Mutating an antibody Fv against a FeoC-like regulator

The surface this antibody covers on its target, a FeoC-like transcriptional regulator from Vibrio, is formed by helices near the start of the chain and their neighbouring strands and loops. Every structure and change in binding described here is computed, and none is measured.

Target sequence: MILSELKLYVETSGAATRAELAKHFRMSEDGVDAMMNVWVEKGKVTRCIDTNQHQKVTRVRYKLVEGLSIPLNVTV

Starting Fv: VH: EVQLQQSGAELVKPGSSVKISCKTSGDDFTNNPINWVKQSHGKSLEWIGNINLDEEYERYNQKFKGKATLTVDKSSSTAYIQLNSLTSEDSAVYYCARGGGFRGYIFPGSLGYWGQGTTLTVSS VL: DIVMTQSPASLSASVGDTVTITCRASEFINNFLTWYQQKQGGSPQLLVYAASNLEDAVPSRFSGSGSGTQFSLKINRLQPEDFGTYYCQHKYNGRAAFGGGTKLEIK

Co-folded model of the target and the binder:
Amino acid sequence: MILSELKLYVETSGAATRAELAKHFRMSEDGVDAMMNVWVEKGKVTRCIDTNQHQKVTRVRYKLVEGLSIPLNVTV
Amino acid sequence: EVQLQQSGAELVKPGSSVKISCKTSGDDFTNNPINWVKQSHGKSLEWIGNINLDEEYERYNQKFKGKATLTVDKSSSTAYIQLNSLTSEDSAVYYCARGGGFRGYIFPGSLGYWGQGTTLTVSS
Amino acid sequence: DIVMTQSPASLSASVGDTVTITCRASEFINNFLTWYQQKQGGSPQLLVYAASNLEDAVPSRFSGSGSGTQFSLKINRLQPEDFGTYYCQHKYNGRAAFGGGTKLEIK
């Protein structure tokens, strides 16, 4: 399943850019965000937003959650 | 067919720097990061890091931060590794490699395509 | 860092023999384990991925097995072209490690 394969890619690499995932799996960047939201909400993956000196978004990355992190989506 | 062609052997002096190239060609060369692997004579392989060709996003083995710098030239589909402050411990064969396999499915982290290797000799 | 321990370090066997090479991880790595073959003077070549899946065009006399921390590569009916060094490798969370290698010499 593509959803599990996206997580597997990030688990192996530690981090991947949205554009890298989109190209590898031949899907849109919006599609990557939609699928990875599942893993972000489960606390398995973190979405990182990179910006330039003008605070414009230059890159979206997905990182594997560190083993000691407490998922934020389980709190009130 | 995916091919990775590396630059030729290098003989350099301690304290200098060297830049090794890896030119990619073939049907599916932009979808996967270029990995760099060191093989010291009589020793095992060590993963140095990787870089994606389109975004120049680097990932490094902690052991090689400061020693290695990964770059790309997107227009020529070429990846580079620069090694700084060379010592005899840097003498090795350096490979570029990327993911992929014959079946079209690529298990992440497995390296299906390898360059021919570049021998670096650091000698006084 | 995860340490991959291969055994034996070297092995001599005759054509037609069956040999087994092992790889042990210092931590649980699930099936994130790859086997490579490197012939004399050549680059490593992918043999087995995800512990047990043969790369296309690899002869069926090769097989990988194991999960968790213990892994094996088995070669049935050893052929002269199987000379070389075999490496296991894991990669997880951006961390990669290779085993020390097993040199296979055929007599």
């Amino acid at each position: 399943m593509i959803l599990s394969e996206l997580k597997l890619y990030v688990e192996t690499s530690g981090a991947a850019t949205r554009a890298e995932l989109a190209k590898h799996f031949r899907m849109s960047e919006d599609g990557v965000d939609a699928m990875m939201n599942v893993w972000v909400e489960k606390g398995k993956v973190t979405r990182c937003i990179d910006t330039n000196q003008h605070q414009k978004v230059t890159r979206v990355r997905y990182k594997l959650v560190e083993g000691l992190s407490i998922p934020l989506n389980v709190t009130v | 067919e995916v091919q990775l062609q590396q630059s030729g052997a290098e003989l350099v002096k301690p304290g200098s720097s060297v830049k090794i190239s890896c030119k990619t060609s073939g049907d599916d060369f932009t979808n996967n990061p270029i990995n760099w692997v060191k093989q010291s004579h009589g020793k095992s392989l060590e993963w140095i890091g990787n870089i994606n060709l389109d975004e120049e996003y680097e990932r490094y083995n902690q052991k090689f931060k400061g020693k290695a710098t990964l770059t790309v030239d997107k227009s020529s589909s070429t990846a580079y590794i620069q090694l700084n402050s060379l010592t005899s411990e840097d003498s090795a064969v350096y490979y570029c490699a990327r993911g992929g396999g014959f079946r079209g499915y690529i298990f992440p982290g497995s390296l299906g395509y390898w360059g021919q290797g570049t021998t670096l000799t650091v000698s006084s | 860092d995860i340490v991959m321990t291969q055994s034996p370090a070297s092995l001599s066997a005759s054509v037609g023999d069956t040999v087994t090479i092992t790889c042990r991880a210092s931590e649980f790595i699930n099936n994130f384990l790859t086997w490579y073959q490197q012939k004399q003077g050549g680059s490593p070549q992918l043999l087995v991925y995800a512990a047990s899946n043969l790369e296309d065009a690899v002869p069926s006399r090769f097989s990988g097995s194991g999960s968790g921390t213990q892994f094996s590569l088995k070669i049935n009916r050893l052929q002269p072209e199987d000379f070389g060094t075999y490496y296991c490798q894991h990669k997880y969370n951006g961390r990669a490690a290779f085993g020390g290698g097993t040199k296979l010499e055929i007599k």

Binder residues are marked HC (heavy chain) or LC (light chain), and unmarked residues belong to the target. Numbering runs sequentially along each chain. Each candidate is made from, and compared with, the working design, meaning the best so far.

Is predicted binding impaired by HC p.Tyr57Ala? Yes, severely. The tyrosine, in CDR-H2, rests against the target's Thr17, Arg59 and Arg61, and with alanine no reliable complex emerges. A methyl group probably cannot replace a broad ring lying against arginine side chains.

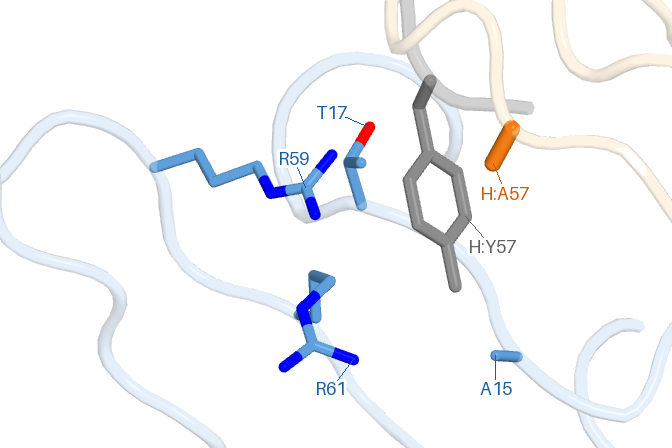
HC p.Tyr57Ala near Thr17, Arg59 and Arg61, with the old side chain gray, the new one orange and target residues blue. Each close-up shows one of several predicted models, with close polar atoms joined by dashes; some don't hold up in repeat predictions, and the text doesn't count them.

How would HC p.Tyr57Phe + LC p.Tyr92Arg + LC p.Asn93Ser change the interaction with the target? It is predicted to weaken it greatly, leaving the pose uncertain. HC position 57 keeps its ring, but CDR-L3 gives up LC Tyr92, which lies against Glu11 and Leu64, and LC Asn93, which also touches Leu64. No single mutation can be blamed.

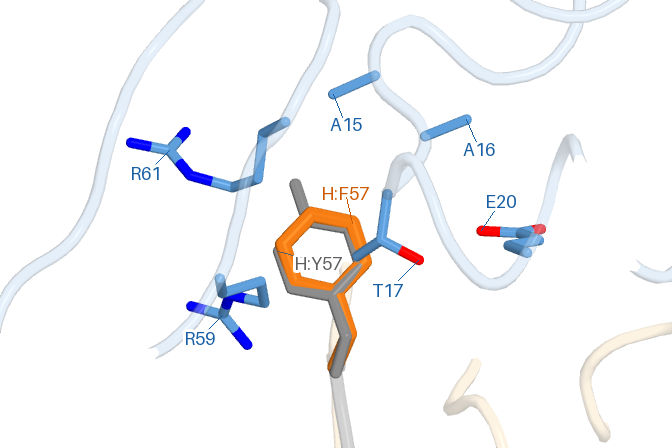
HC p.Tyr57Phe near the target's Thr17, Arg59 and Arg61.

Could HC p.Pro33Asp + HC p.Gly112Asp + LC p.Ala96Met weaken the interaction? Yes, modelled binding falls, and no dependable pose is found. Only HC Pro33, in CDR-H1, has a steady target contact beforehand, with Glu20. An aspartate there might repel that glutamate, though the other mutations could disturb the loops.

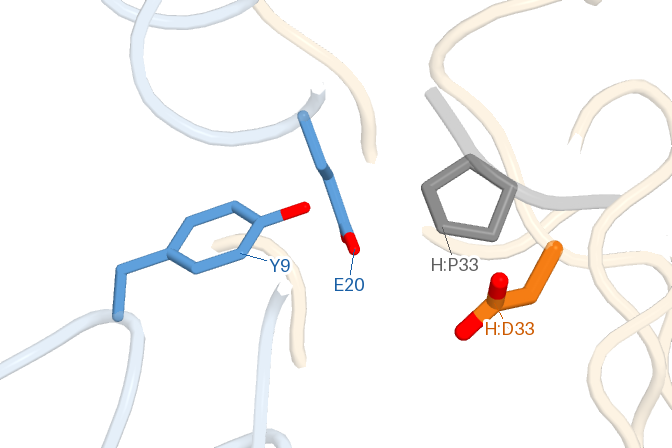
HC p.Pro33Asp near Tyr9 and Glu20.

Is predicted binding impaired by LC p.Gly94Ser? Yes, sharply. This CDR-L3 glycine hydrogen-bonds, backbone to backbone, with Thr12 and Ser13, whereas the serine variant has no convincing pose. So close an approach may leave no room for a side chain.

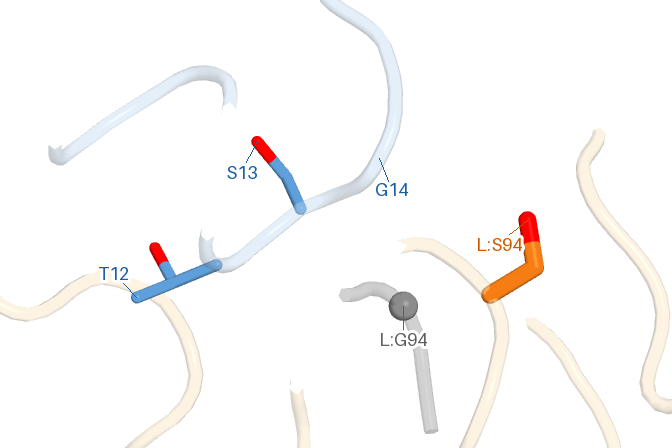
LC p.Gly94Ser near Thr12, Ser13 and Gly14.

How would HC p.Tyr105Asp + HC p.Pro108Leu + LC p.Lys91Gln change the interaction? It likely wouldn't change its predicted strength. In CDR-H3, HC position 105 trades a glancing contact with Glu5 for packing on Tyr9, while HC position 108 keeps Tyr9 and exchanges Leu8 and Thr12 for Ser13. LC position 91 still meets Thr12. Elsewhere, HC Thr30 gains a hydrogen bond to His24 and HC Asn52 loses one to Glu20. Gains and losses seem to cancel, and the starting design stays.

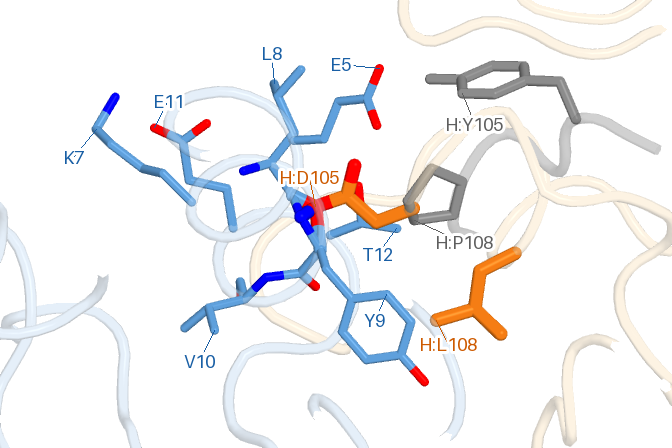
HC p.Pro108Leu + HC p.Tyr105Asp near Glu5, Leu8, Tyr9 and Thr12.

Could HC p.Ile106Gly weaken the interaction? Unlikely; the prediction is that it strengthens it, and this becomes the working design. Neither residue touches the target steadily, although HC Thr30 now reaches Lys23. The contacts explain little; perhaps glycine lets CDR-H3 settle more easily.

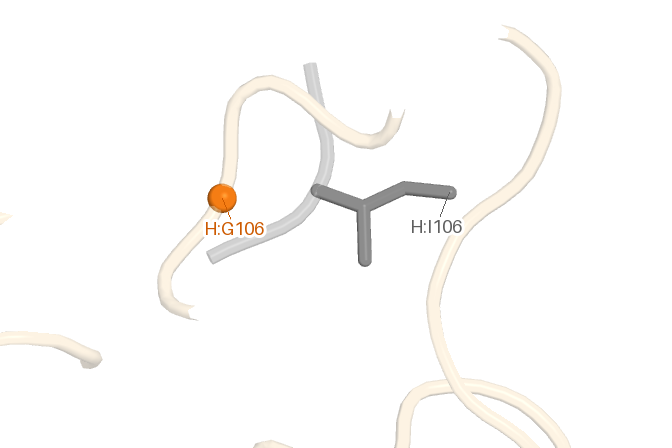
HC p.Ile106Gly, with the old binder laid onto the new pose and no target residue close enough to draw.

Is predicted binding impaired by HC p.Phe107Tyr? No, it's preserved. Either ring sits against Leu8, so the added hydroxyl appears to be tolerated without helping. The working design keeps phenylalanine.

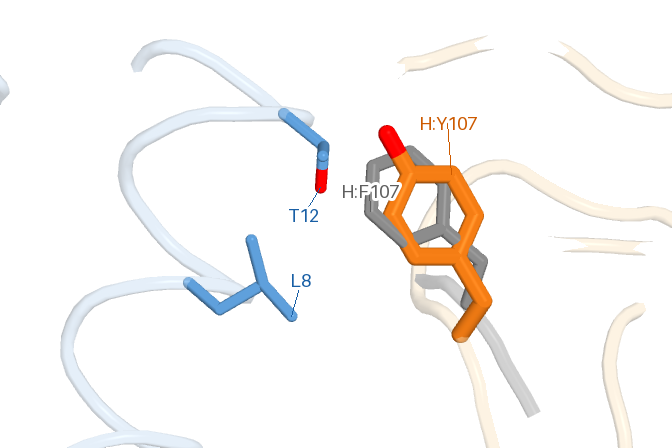
HC p.Phe107Tyr near Leu8 and Thr12.

How would HC p.Arg103Leu + HC p.Gly104Glu + LC p.Phe28Arg change the interaction? It is expected to strengthen it, and all three mutations are carried forward. Yet HC position 103 loses a salt bridge to Glu5, HC position 104 a light touch on His24, and LC position 28, in CDR-L1, its packing on Leu72. None of the new residues makes a steady contact. LC Phe32 does gain Glu11, but the contacts hardly account for the improvement.

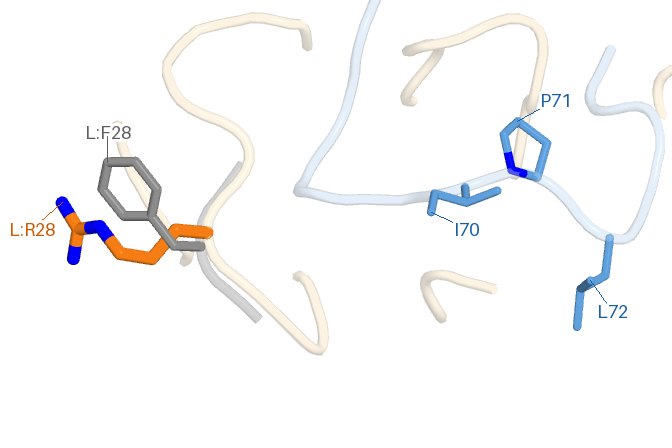
LC p.Phe28Arg near Ile70, Pro71 and Leu72.

Could HC p.Asn32Leu weaken the interaction? Yes, it likely weakens it a great deal in the model. The CDR-H1 asparagine hydrogen-bonds to His24, and leucine merely leans against it. With the two residues similar in size, the polar amide seems to be what matters.

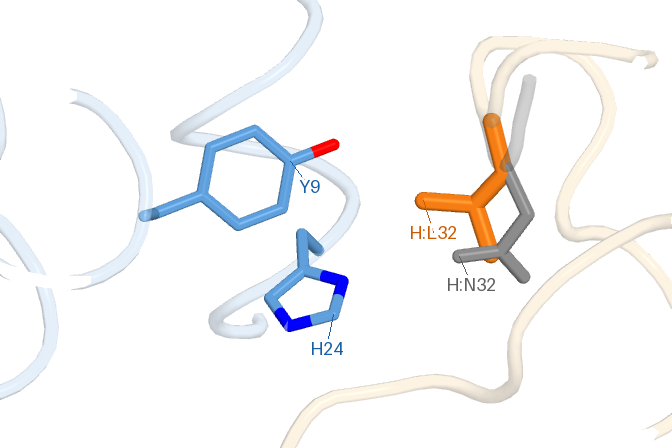
HC p.Asn32Leu near Tyr9 and His24.

Is predicted binding impaired by LC p.Gly94Arg? Yes, heavily. Glycine holds a backbone hydrogen bond to Thr12, while arginine yields no trustworthy pose. Since small serine also fares badly, the position probably needs glycine's compactness or its unusual range of backbone angles.

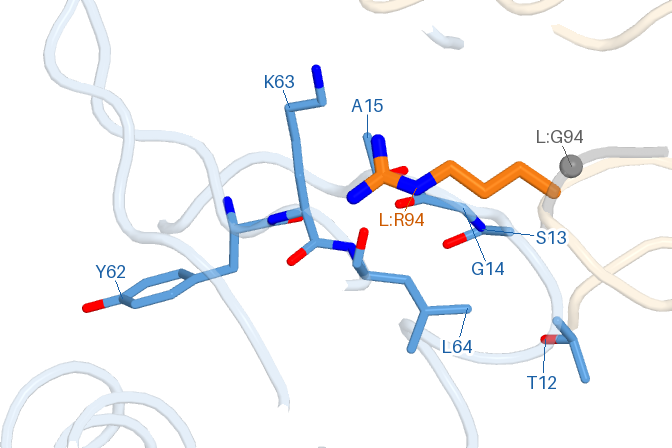
LC p.Gly94Arg near Thr12, Ser13 and Gly14, laid onto the earlier design's pose.

How would LC p.Lys91Ala change the interaction? It would weaken it considerably, according to the prediction. Both residues only brush Thr12, but HC Pro108 loses contact with Leu8. A long side chain here may brace CDR-H3, which would fit the earlier tolerance of glutamine within a combination.

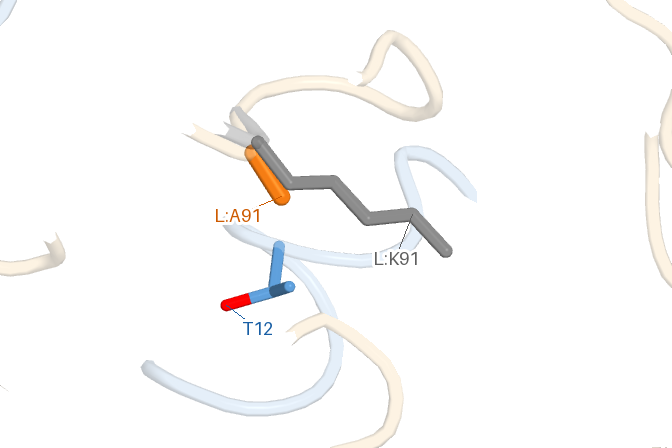
LC p.Lys91Ala near Thr12.

Could HC p.Asp28Phe weaken the interaction? Yes, a large loss is predicted, with no well-defined complex. The aspartate only grazes Arg26, too little contact to explain the result. It may offer longer-range attraction or help shape CDR-H1.

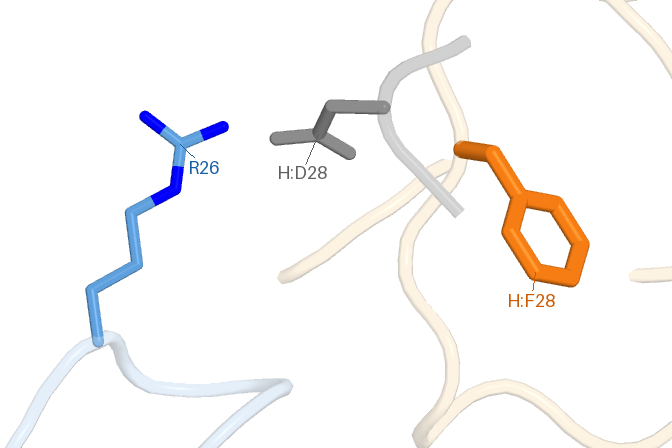
HC p.Asp28Phe near Arg26, laid onto the earlier design's pose.

Is predicted binding impaired by HC p.Asn31Glu + HC p.Asp54Lys + HC p.Gly106Phe? Yes, severely, and the pose becomes unreliable. HC Asn31 lies against Lys23, and HC Asp54 forms a salt bridge with it that a lysine would turn into repulsion. Phenylalanine also returns bulk to HC position 106, which skims Leu8. Both are plausible causes, but neither is isolated.

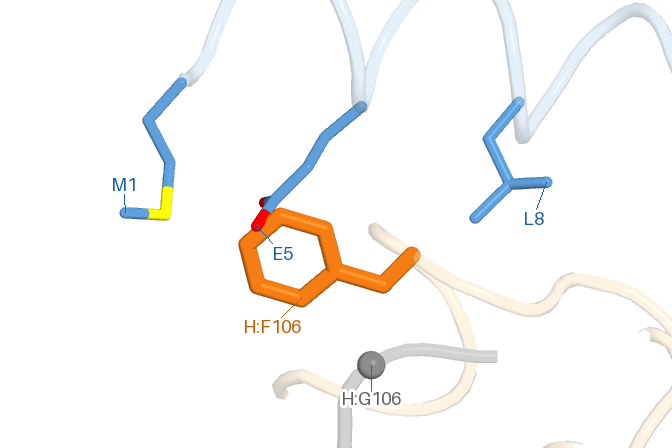
HC p.Gly106Phe near Met1, Glu5 and Leu8, laid onto the earlier design's pose.

How would HC p.Leu103Arg change the interaction? It would strengthen modelled binding, and it enters the working design. Leucine has no lasting contact, whereas the restored arginine again pairs with the negative charge of Glu5. This suggests that the earlier triple mutation gained through HC Glu104, LC Arg28 or both, despite losing this salt bridge.

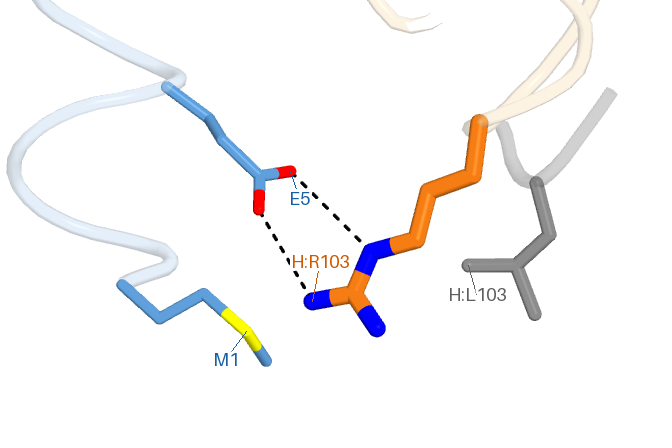
HC p.Leu103Arg near Met1 and Glu5.

Could HC p.Phe107Tyr + LC p.Arg28Phe + LC p.Phe32Thr weaken the interaction? Yes, markedly so in the prediction. LC Phe32 spans Leu8, Glu11 and Thr12, but threonine keeps only Leu8. HC position 107 leaves Leu8 and Thr12, and LC position 28 loses its faint touch on Ile70. The pose shifts, breaking hydrogen bonds to His24 and Glu20. HC Tyr107 was tolerated alone in an earlier design, so suspicion falls on the LC mutations.

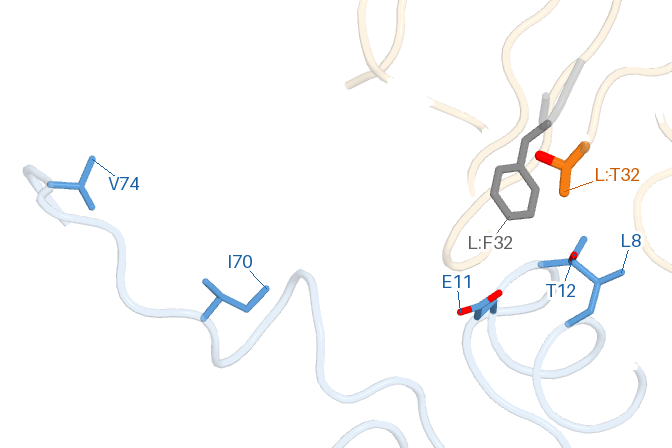
LC p.Phe32Thr near Leu8, Glu11 and Thr12.

Is predicted binding impaired by HC p.Phe102Leu? Yes, it's impaired. This CDR-H3 ring nestles against Ile2, Phe25 and Arg26, while leucine holds none of them steadily. HC Tyr105 picks up Phe25, but HC Phe107 loses Thr12. The patch apparently needs the reach and flat face of an aromatic ring.

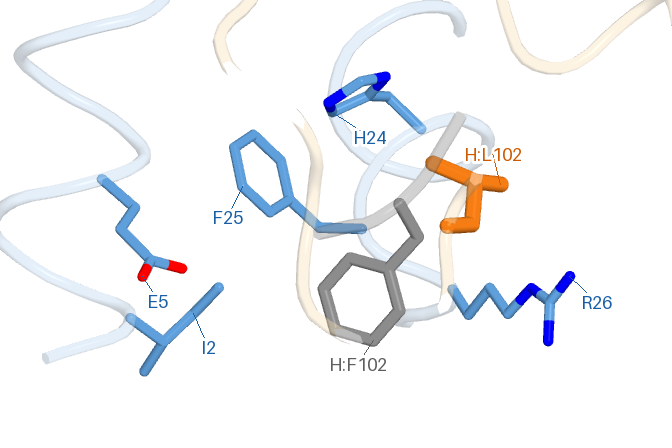
HC p.Phe102Leu near Ile2, Phe25 and Arg26.

How would HC p.Pro33Ser + HC p.Tyr57Thr + LC p.Asn93Tyr change the interaction? It is expected to weaken it greatly, with no credible pose. HC Pro33 sits against Glu20, and LC Asn93 touches Leu64 and hydrogen-bonds to Glu66 and the Glu11 backbone. Given the alanine result, losing the HC Tyr57 ring could suffice, although the effects cannot be separated.

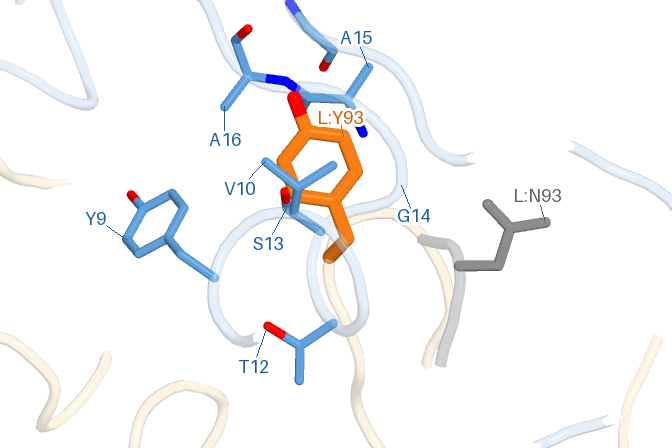
LC p.Asn93Tyr near Thr12, Ser13 and Gly14, laid onto the earlier design's pose.

Could HC p.Glu55Phe + LC p.Phe32Tyr + LC p.Tyr92Arg weaken the interaction? Yes, computed binding drops steeply and the pose is left in doubt. HC Glu55 makes a hydrogen bond to Thr17 and a salt bridge to the target's Arg59, which phenylalanine's ring cannot reproduce. LC position 32 gains a hydroxyl beside Leu8, Glu11 and Thr12, and LC position 92 loses the ring covering Glu11, Leu64 and Pro71. The share of each is unknown.

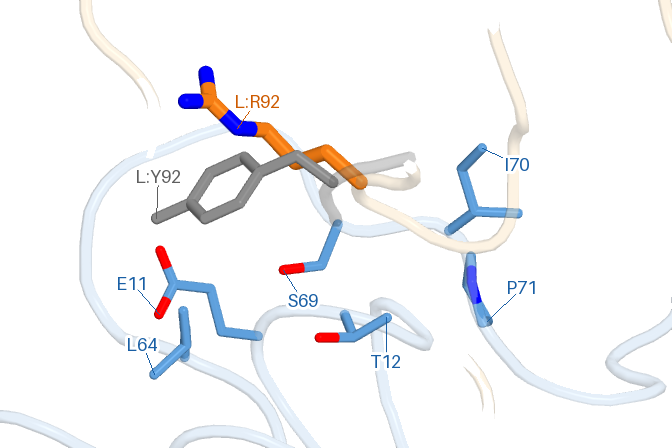
LC p.Tyr92Arg near Glu11, Leu64 and Pro71.

The best design overall carries HC p.Gly104Glu + HC p.Ile106Gly + LC p.Phe28Arg, with HC Arg103 restored. It is predicted to bind far better than the start, with moderate confidence in its modelled interface.

Final Fv: VH: EVQLQQSGAELVKPGSSVKISCKTSGDDFTNNPINWVKQSHGKSLEWIGNINLDEEYERYNQKFKGKATLTVDKSSSTAYIQLNSLTSEDSAVYYCARGGGFREYGFPGSLGYWGQGTTLTVSS VL: DIVMTQSPASLSASVGDTVTITCRASERINNFLTWYQQKQGGSPQLLVYAASNLEDAVPSRFSGSGSGTQFSLKINRLQPEDFGTYYCQHKYNGRAAFGGGTKLEIK

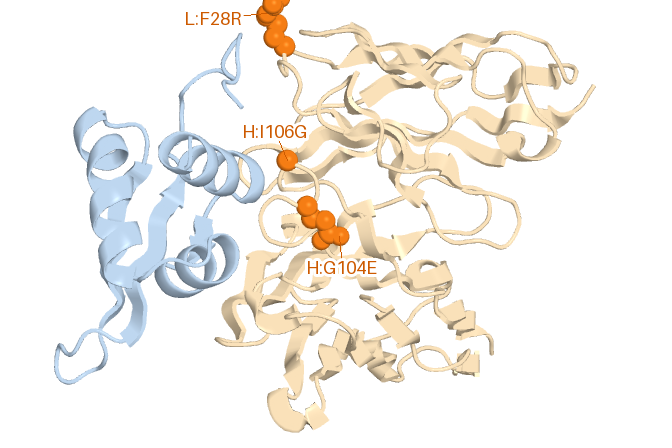
The final complex, with the target pale blue, the binder pale orange and side chains that differ from the start as orange spheres.

For this target, the predictions favor aromatic rings at HC position 57, against Thr17, Arg59 and Arg61, and at HC position 102, against Ile2, Phe25 and Arg26. Either phenylalanine or tyrosine suits HC position 107, on Leu8. They also favor specific polar partners: HC Asn32 for His24 and HC Arg103 for Glu5. LC position 94 does best as glycine, backbone against Thr12.

Around these anchors, the predictions favor HC Gly106, HC Asp28, a long side chain at LC position 91, and HC Glu104 together with LC Arg28, although none makes a strong direct contact. The acidic HC Asp54 and HC Glu55, facing the target's Lys23 and Arg59, and the rings of LC Phe32 and LC Tyr92 look worth keeping, on the weaker evidence of combined mutations. The changes to avoid are shrinking the anchoring rings, replacing polar partners with hydrophobic residues, and adding a side chain where the two backbones meet.